A phenylalanine, the only aromatic residue of this binding site, sits in a loop of the target, a type II toxin-antitoxin system RelE/ParE family toxin from Nostoc sp. The site also takes in strands, helices and an acidic tail. The binder is a nanobody, numbered sequentially along its chain. All structures and outcomes here are computed, and none has been confirmed by experiment.

Target sequence: MRLVFLELAVSDLASIRDYIGNANPSAAREVATRLQQIIKKLLVMPNIGKPGRVFGTRELVTPPIGKTVYVVVYGVQDTHLEILRILPGMRDIDRILDEADIDQE

Starting nanobody: QVQLQESGGGLVQAGGSLRLSCAASGSTYSPVLMGWYRQAPGKEREFVAGITLRGKTKYADSVKGRFTISRDNDTVYLQMNSLKPEDTAVYYCAADQLVNLRKRSEFAYWGQGTQVTVSS

Backbone model:
């Protein structure tokens, strides 16, 4: 089974790294390392997360890393596990779902 | 790869009603946004109505009070009341997934369209 990071998950990781790294580069590296270790466990135990707020997804809530918990939104496909989003804090996905721009021009 | 299938279009007299439906399939993930656009001949495609997974709705000013969008799982509906000849158009279902949000202002997935014709 392969691990695949989708485009927004890659962007999420970059944003987390940049946000922390502006004040504390070594903390940013530690968070990235811890997240990667936790996410790799999903390949062995894909059901460790709970059913996600978006039907068809699962959510893994990390232990606190520093002062922040992260929500890893993922999906289990036939041949691979997809990481859809990596969001700081429990409320970020609710905000995204509640504030999505629905009038596209 | 979300597939969208519209139904419910047709010919109706002015003042009448139609109910459009659109079912999403082909993905394990439910769409987080679904909506309706329309395009009349010689005009640009325009937004009609949209609904989020959580039930938040938005309408174009031209249809407010006459059209109602609703959603049941991965099926979106458009109840169109008090139809006018100006509502004549091909109506397109559109959808977005969690992975598509914040990339562009356009929906990632579109249906084939269903014709709505309102005669005077």
């Amino acid at each position: 089974m392969r691990l695949v990071f989708l485009e927004l998950a890659v962007s999420d990781l970059a944003s987390i790294r940049d946000y922390i790294g502006n004040a504390n580069p070594s903390a940013a590296r530690e968070v990235a390392t811890r997240l990667q270790q936790i996410i790799k466990k999903l390949l062995v135990m894909p059901n460790i997360g709970k059913p996600g707020r978006v039907f068809g997804t699962r959510e893994l809530v990390t232990p606190p890393i520093g002062k922040t918990v992260y929500v890893v939104v993922y999906g289990v496909q036939d041949t691979h596990l997809e990481i859809l989003r990596i969001l700081p804090g429990m409320r970020d996905i609710d905000r995204i779902l509640d504030e999505a721009d629905i009038d596209q021009e | 790869q979300v597939q969208l299938q519209e139904s419910g279009g047709g010919l109706v007299q002015a003042g009448g009603s139609l109910r459009l439906s659109c079912a999403a399939s082909g993905s394990t993930y439910s769409p987080v946004l679904m909506g309706w656009y329309r395009q009349a001949p010689g005009k640009e495609r325009e937004f009609v109505a949209g609904i989020t997974l959580r039930g938040k709705t938005k309408y174009a000013d031209s249809v407010k009070g006459r059209f109602t969008i609703s959603r049941d799982n991965d099926t979106v509906y458009l109840q169109m009341n008090s139809l006018k000849p100006e509502d004549t158009a091909v109506y397109y279902c559109a959808a977005d997934q969690l992975v598509n949000l914040r990339k562009r202002s356009e929906f990632a997935y579109w249906g084939q369209g269903t014709q709505v014709t309102v005669s005077s």

Each step mutates the running best, initially this starting design, and is compared with it. Mutations are always in the binder.

How does valine 32 to isoleucine, in CDR1, alter the interaction with the target? Prediction: it leaves the interaction about the same.

Both side chains pack against target Val54 and Leu97, so the extra carbon finds no new partner. Binder Arg102 trades its proximity to the like-charged target Arg85 for a salt bridge with target Glu7, with no clear benefit. The starting design remains the running best.

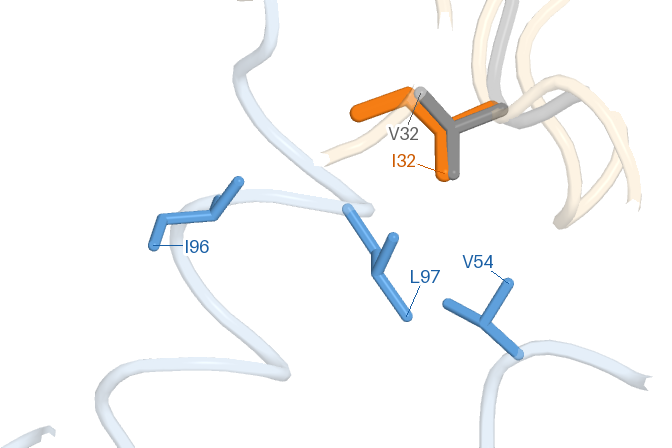
Valine 32 to isoleucine beside target Val54, Ile96 and Leu97, with the old side chain gray, the new one orange and target residues blue. The close-ups each come from a single predicted structure, whose polar contacts are dashed; a bond that most other predictions lack is treated as absent in the text.

How would threonine 52 to asparagine and leucine 53 to methionine, both in CDR2, change engagement with the target? Prediction: they strengthen it.

Thr52 packs on target Ile102, whereas Asn52 hydrogen-bonds to the target backbone at Leu97, Asp98 and Ala100. An amide suits a helix end, where backbone groups lack partners. Met53 keeps leucine's contact with target Val54 and also reaches Leu97. Either mutation could be responsible, and both enter the running best.

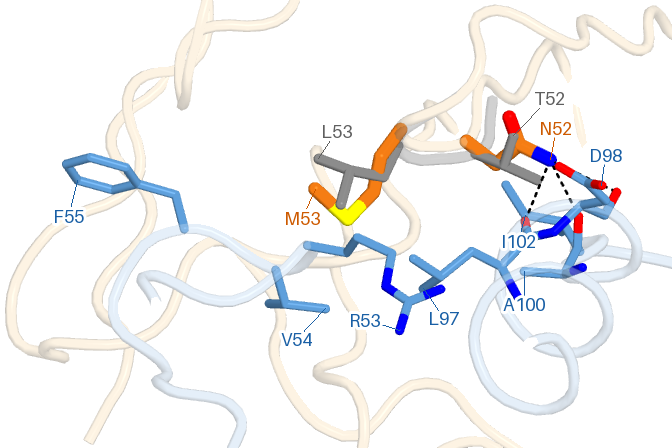
Threonine 52 to asparagine and leucine 53 to methionine, with target Val54, Leu97, Asp98, Ala100 and Ile102.

Is binding impaired by leucine 101 to methionine, in CDR3? Prediction: yes, it is impaired.

Either residue rests on target Ala100. The losses lie elsewhere: binder Asn52 gives up its bond to the target's Asp98 backbone, and binder Leu98 leaves target Ile93. The cost may therefore be indirect. Leucine stays.

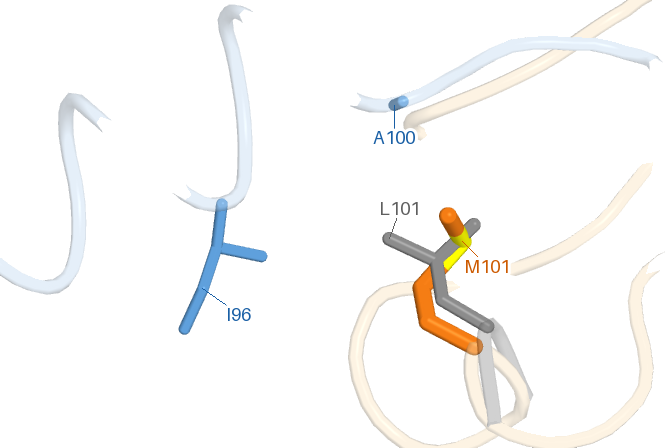
Leucine 101 to methionine near target Ile96 and Ala100.

Could leucine 33 to glutamate in CDR1, with arginine 104 to alanine in CDR3, boost binding? Prediction: no, binding likely falls sharply.

The variant has no reliable modelled position on the target. In the running best, Leu33 lies against target Asp101 and Ile102, and Arg104 hydrogen-bonds to the Ile102 backbone. Adding a negative charge and removing a positive one plausibly both suit this acidic tail poorly. Neither mutation is kept.

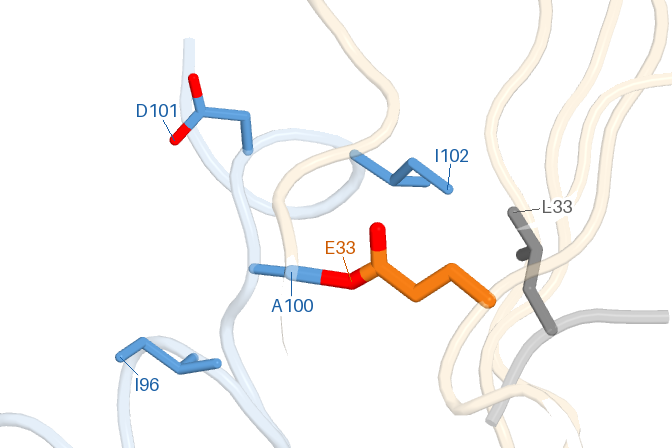
Leucine 33 to glutamate beside target Ala100, Asp101 and Ile102.

What does tyrosine 29 to phenylalanine, in CDR1, do to the interaction? Prediction: it greatly diminishes it.

Tyr29 lies across target Gly56, Thr57, Gly75 and Leu84 and hydrogen-bonds to Gln77 and Glu82. Phenylalanine lacks only the hydroxyl, yet the complex can no longer be placed with confidence. This suggests that the ring needs its polar tip as an anchor. Tyrosine stays.

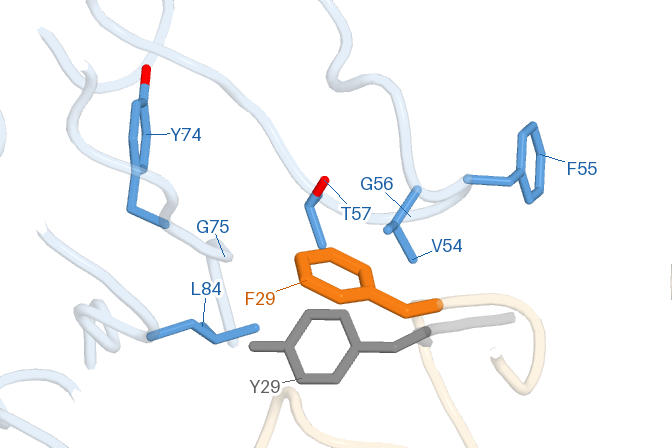
Tyrosine 29 to phenylalanine, laid onto the earlier pose, with target Gly56, Thr57, Gly75 and Leu84.

How would lysine 58 to tyrosine in CDR2, with arginine 104 to asparagine, change engagement? Prediction: they weaken it greatly.

Tyr58 packs on target Asp101 and Ile102 but cannot replace lysine's salt bridge to Asp101. Asn104 only grazes target Asp103, where arginine bonded to the Ile102 backbone. Binder Asn52 also loses two backbone bonds. Removing two positive charges beside the acidic tail is a plausible cause, and the pair is dropped.

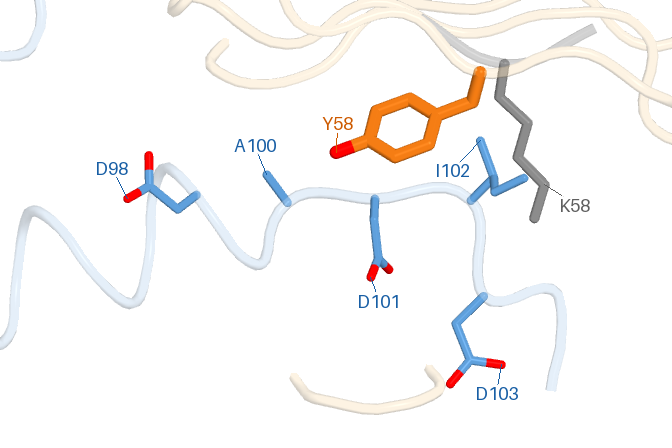
Lysine 58 to tyrosine near target Asp101, Ile102 and Asp103.

Is binding impaired by valine 99 to serine, in CDR3? Prediction: not at all, it is enhanced.

Serine retains valine's contact with target Leu84, adds Leu6 and forms a backbone-to-backbone hydrogen bond with Leu8. A smaller, unbranched side chain may let the two main chains approach each other. Ser99 joins the running best.

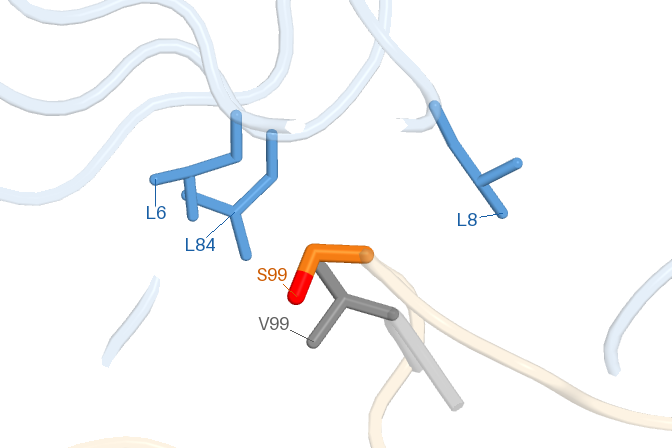
Valine 99 to serine among target Leu6, Leu8 and Leu84.

Could threonine 28 to isoleucine and proline 31 to phenylalanine in CDR1, with aspartate 96 to valine and leucine 101 to methionine in CDR3, boost binding? Prediction: yes, they likely do.

Ile28 packs on target Gln77 in place of threonine's hydrogen bond, and Met101 still rests on target Ala100. Positions 31 and 96 have no lasting target contact before or after. Binder Leu98 gains packing on target Val54 and a backbone hydrogen bond to Arg85, so the loops may settle differently. No single mutation can be credited, and Met101 alone was unfavorable earlier. All four are carried forward.

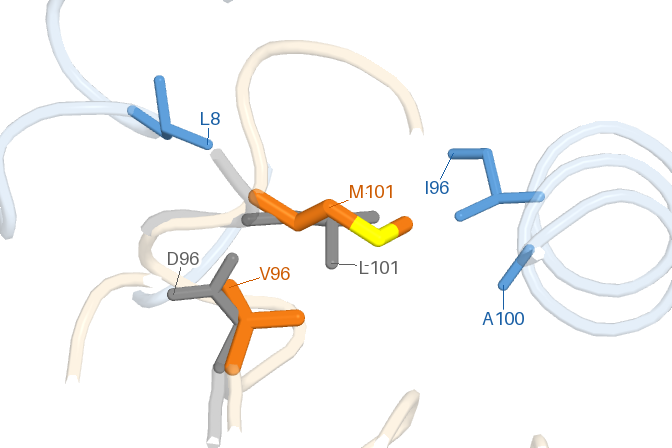
Leucine 101 to methionine and aspartate 96 to valine, with target Leu8, Ile96 and Ala100.

How does tyrosine 29 to arginine alter the interaction? Prediction: it diminishes it severely.

No dependable pose emerges. Arginine could in principle pair with target Glu82, tyrosine's hydrogen-bond partner, but it has no aromatic ring to lay over the target's two glycines. Together with the phenylalanine result, this implies that both ring and hydroxyl matter. Tyr29 is retained.

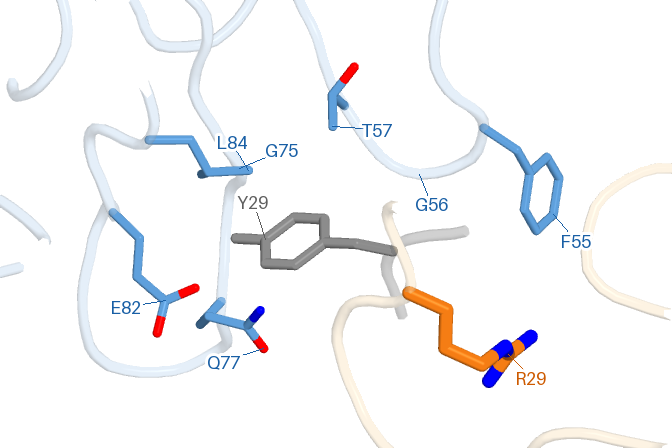
Tyrosine 29 to arginine, with target Gly56, Thr57, Gly75, Glu82 and Leu84.

How would serine 105 to arginine, in CDR3, change engagement? Prediction: it leaves engagement essentially unchanged.

Serine touches target Ile102 and Asp103. Arginine touches Asp101 and Asp103 and hydrogen-bonds to the Glu99 backbone, but forms no salt bridge. It seems to exchange one set of contacts for another of similar worth, and serine stays.

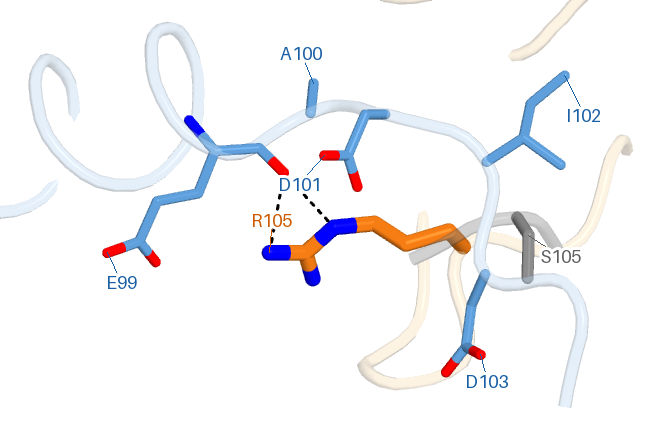
Serine 105 to arginine along target Glu99, Asp101, Ile102 and Asp103.

Is binding impaired by tyrosine 59 to valine, in CDR2? Prediction: no, it is roughly preserved.

Tyr59 only brushes target Gln104, and valine makes no regular contact, so there is apparently little to lose at this edge. The running best is unchanged.

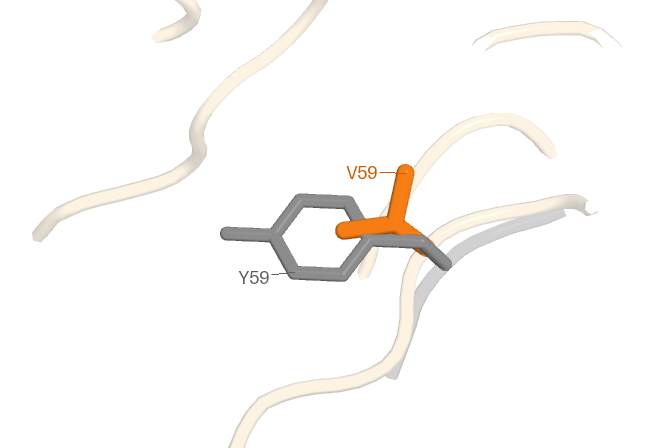
Tyrosine 59 to valine, with no target residue close enough to be drawn.

Could glycine 50 to methionine and lysine 58 to isoleucine in CDR2, with leucine 98 to arginine and serine 105 to asparagine in CDR3, boost binding? Prediction: no, they likely reduce it drastically.

The modelled placement becomes uncertain. In the running best, Gly50, Lys58 and Ser105 all lie by target Ile102, with Lys58 bonded to its backbone, while Leu98 packs on target Val54, Val73 and Arg85. Arginine there would bring a charge against two valines and another arginine, though the other mutations could also be responsible. None is kept.

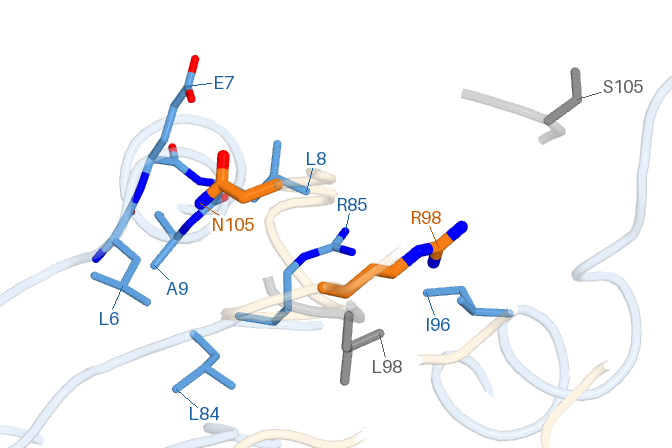
Leucine 98 to arginine and serine 105 to asparagine, laid onto the earlier pose, with target Leu8, Leu84, Arg85 and Ile96.

What do isoleucine 28 to aspartate and lysine 58 to arginine do to the interaction? Prediction: they diminish it greatly.

Asp28 loses isoleucine's contact with target Gln77. Arg58 forms a salt bridge with target Asp101 but gives up lysine's hold on the Ile102 backbone and Gln104. The binder shifts, and its Asn52 loses the bond to target Ala100. The new ion pair apparently cannot compensate, and both mutations are discarded.

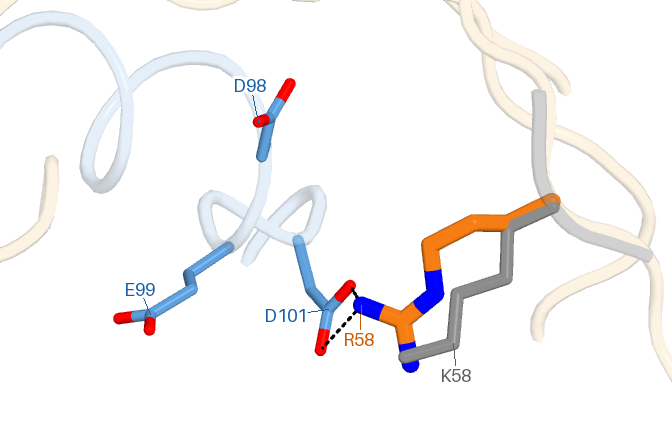
Lysine 58 to arginine, with the old binder laid onto the new pose, near target Asp98, Glu99 and Asp101.

How would serine 30 to aspartate and leucine 33 to lysine in CDR1, with arginine 54 to lysine in CDR2 and serine 105 to lysine, change engagement? Prediction: they weaken it.

Asp30 preserves the backbone hydrogen bond with target Phe55. Lys33 and Lys105 both lose contact with target Ile102, and Lys54 bridges only to target Asp98, where arginine also reached Asp94. Binder Asn52 lets go of target Ala100. Extra positive charge seems a poor substitute for fit, and the set is not adopted.

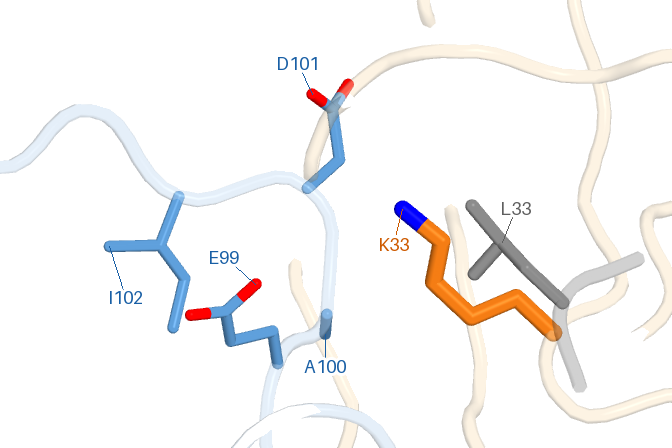
Leucine 33 to lysine beside target Ala100, Asp101 and Ile102.

Is binding impaired by arginine 54 to serine? Prediction: yes, it is impaired.

Arginine bridges target Asp94 and Asp98 while packing on Leu97. Serine, short and neutral, keeps none of these contacts, and binder Asn52 loses its bond to the target's Leu97 backbone. Reach and charge both seem useful against this acidic helix, so Arg54 stays.

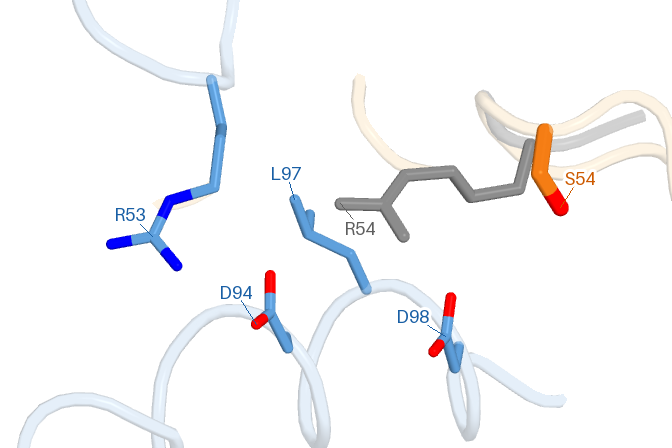
Arginine 54 to serine, with target Arg53, Asp94, Leu97 and Asp98.

Could leucine 98 to glycine, with arginine 104 to leucine, boost binding? Prediction: no, it likely drops steeply.

Glycine only skims target Val54 and Leu84, giving up leucine's packing and its backbone bond to Arg85. Position 104 makes only marginal contact before and after. The emptied hydrophobic patch is a likely cause, although the mutations are not separated here. Neither is kept.

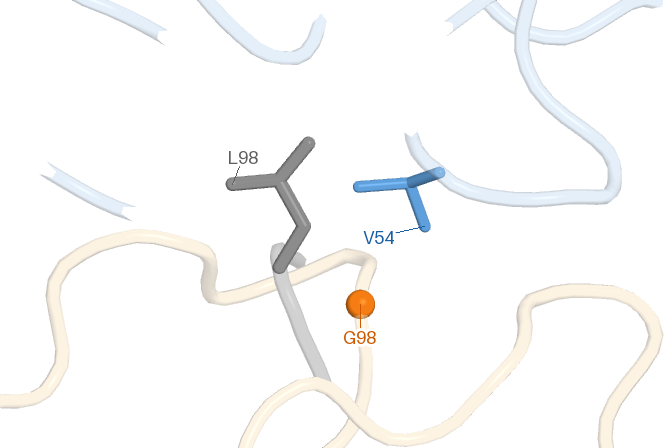
Leucine 98 to glycine near target Val54, with the old binder laid onto the new pose.

How does leucine 98 to valine alter the interaction? Prediction: it diminishes it.

Valine keeps the contact with target Val54 and the backbone bond to Arg85, but no longer packs on Val73 or Arg85. Being hydrophobic is apparently not enough without leucine's length. Leu98 remains.

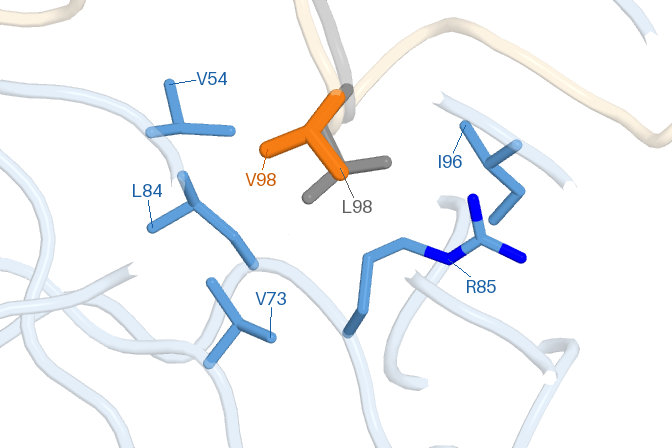
Leucine 98 to valine among target Val54, Val73, Leu84 and Arg85.

How would serine 99 to glycine, with serine 105 to lysine, change engagement? Prediction: they weaken it greatly.

Gly99 only brushes target Leu84 and its surroundings, and Lys105 leaves the target's tail. Binder Leu98 loses target Val54 and its bond to Arg85, and binder Met101 loses target Ala100. Glycine may make CDR3 too flexible, though lysine could contribute. Both serines stay.

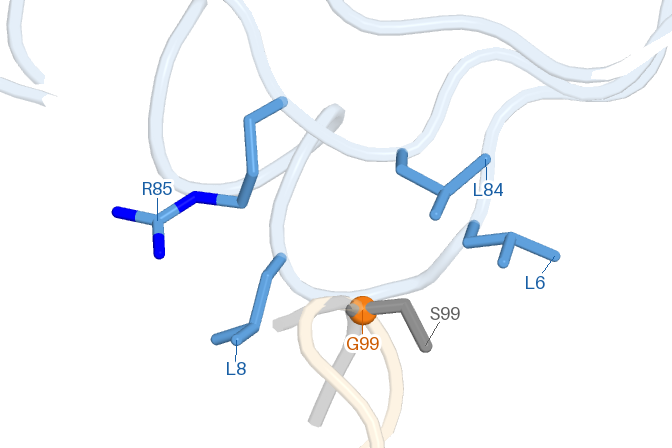
Serine 99 to glycine, with target Leu6, Leu8, Leu84 and Arg85.

The overall best design comes from the eighth step and carries Ile28, Phe31, Asn52, Met53, Val96, Ser99 and Met101. It is predicted to bind far better than the start, with a confidently modelled interface.

Final nanobody: QVQLQESGGGLVQAGGSLRLSCAASGSIYSFVLMGWYRQAPGKEREFVAGINMRGKTKYADSVKGRFTISRDNDTVYLQMNSLKPEDTAVYYCAAVQLSNMRKRSEFAYWGQGTQVTVSS

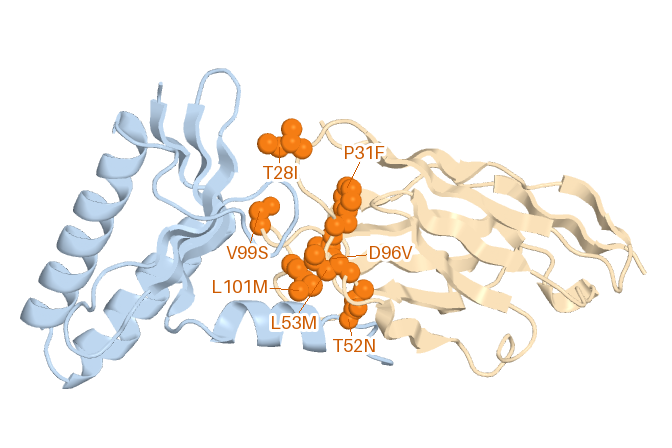
The final complex, with the target pale blue, the binder pale orange and the side chains that differ from the start as orange spheres.

Against this target, the predictions favor three anchoring side chains: tyrosine at binder position 29, covering target Gly56 and Gly75 and bonding to Glu82; leucine at 98, spanning target Val54, Val73 and Arg85; and arginine at 54, bridging target Asp94 and Asp98. They also favor serine at 99 beside target Leu84 and, as a pair, asparagine at 52 for the target's backbone and methionine at 53 for its Val54 and Leu97. Binder Leu33 and Lys58 hold the target's tail around Ile102, though they are only ever changed alongside other residues.

The predictions argue against removing the ring or hydroxyl at 29, shortening 54 or 98, and combinations that put a charge at 33 or glycine into CDR3. Positions 32, 59 and 105 each tolerate a single mutation without gain. Although the target's tail is acidic, added positive charge alone brings no predicted benefit, and close packing and backbone hydrogen bonds appear to matter more.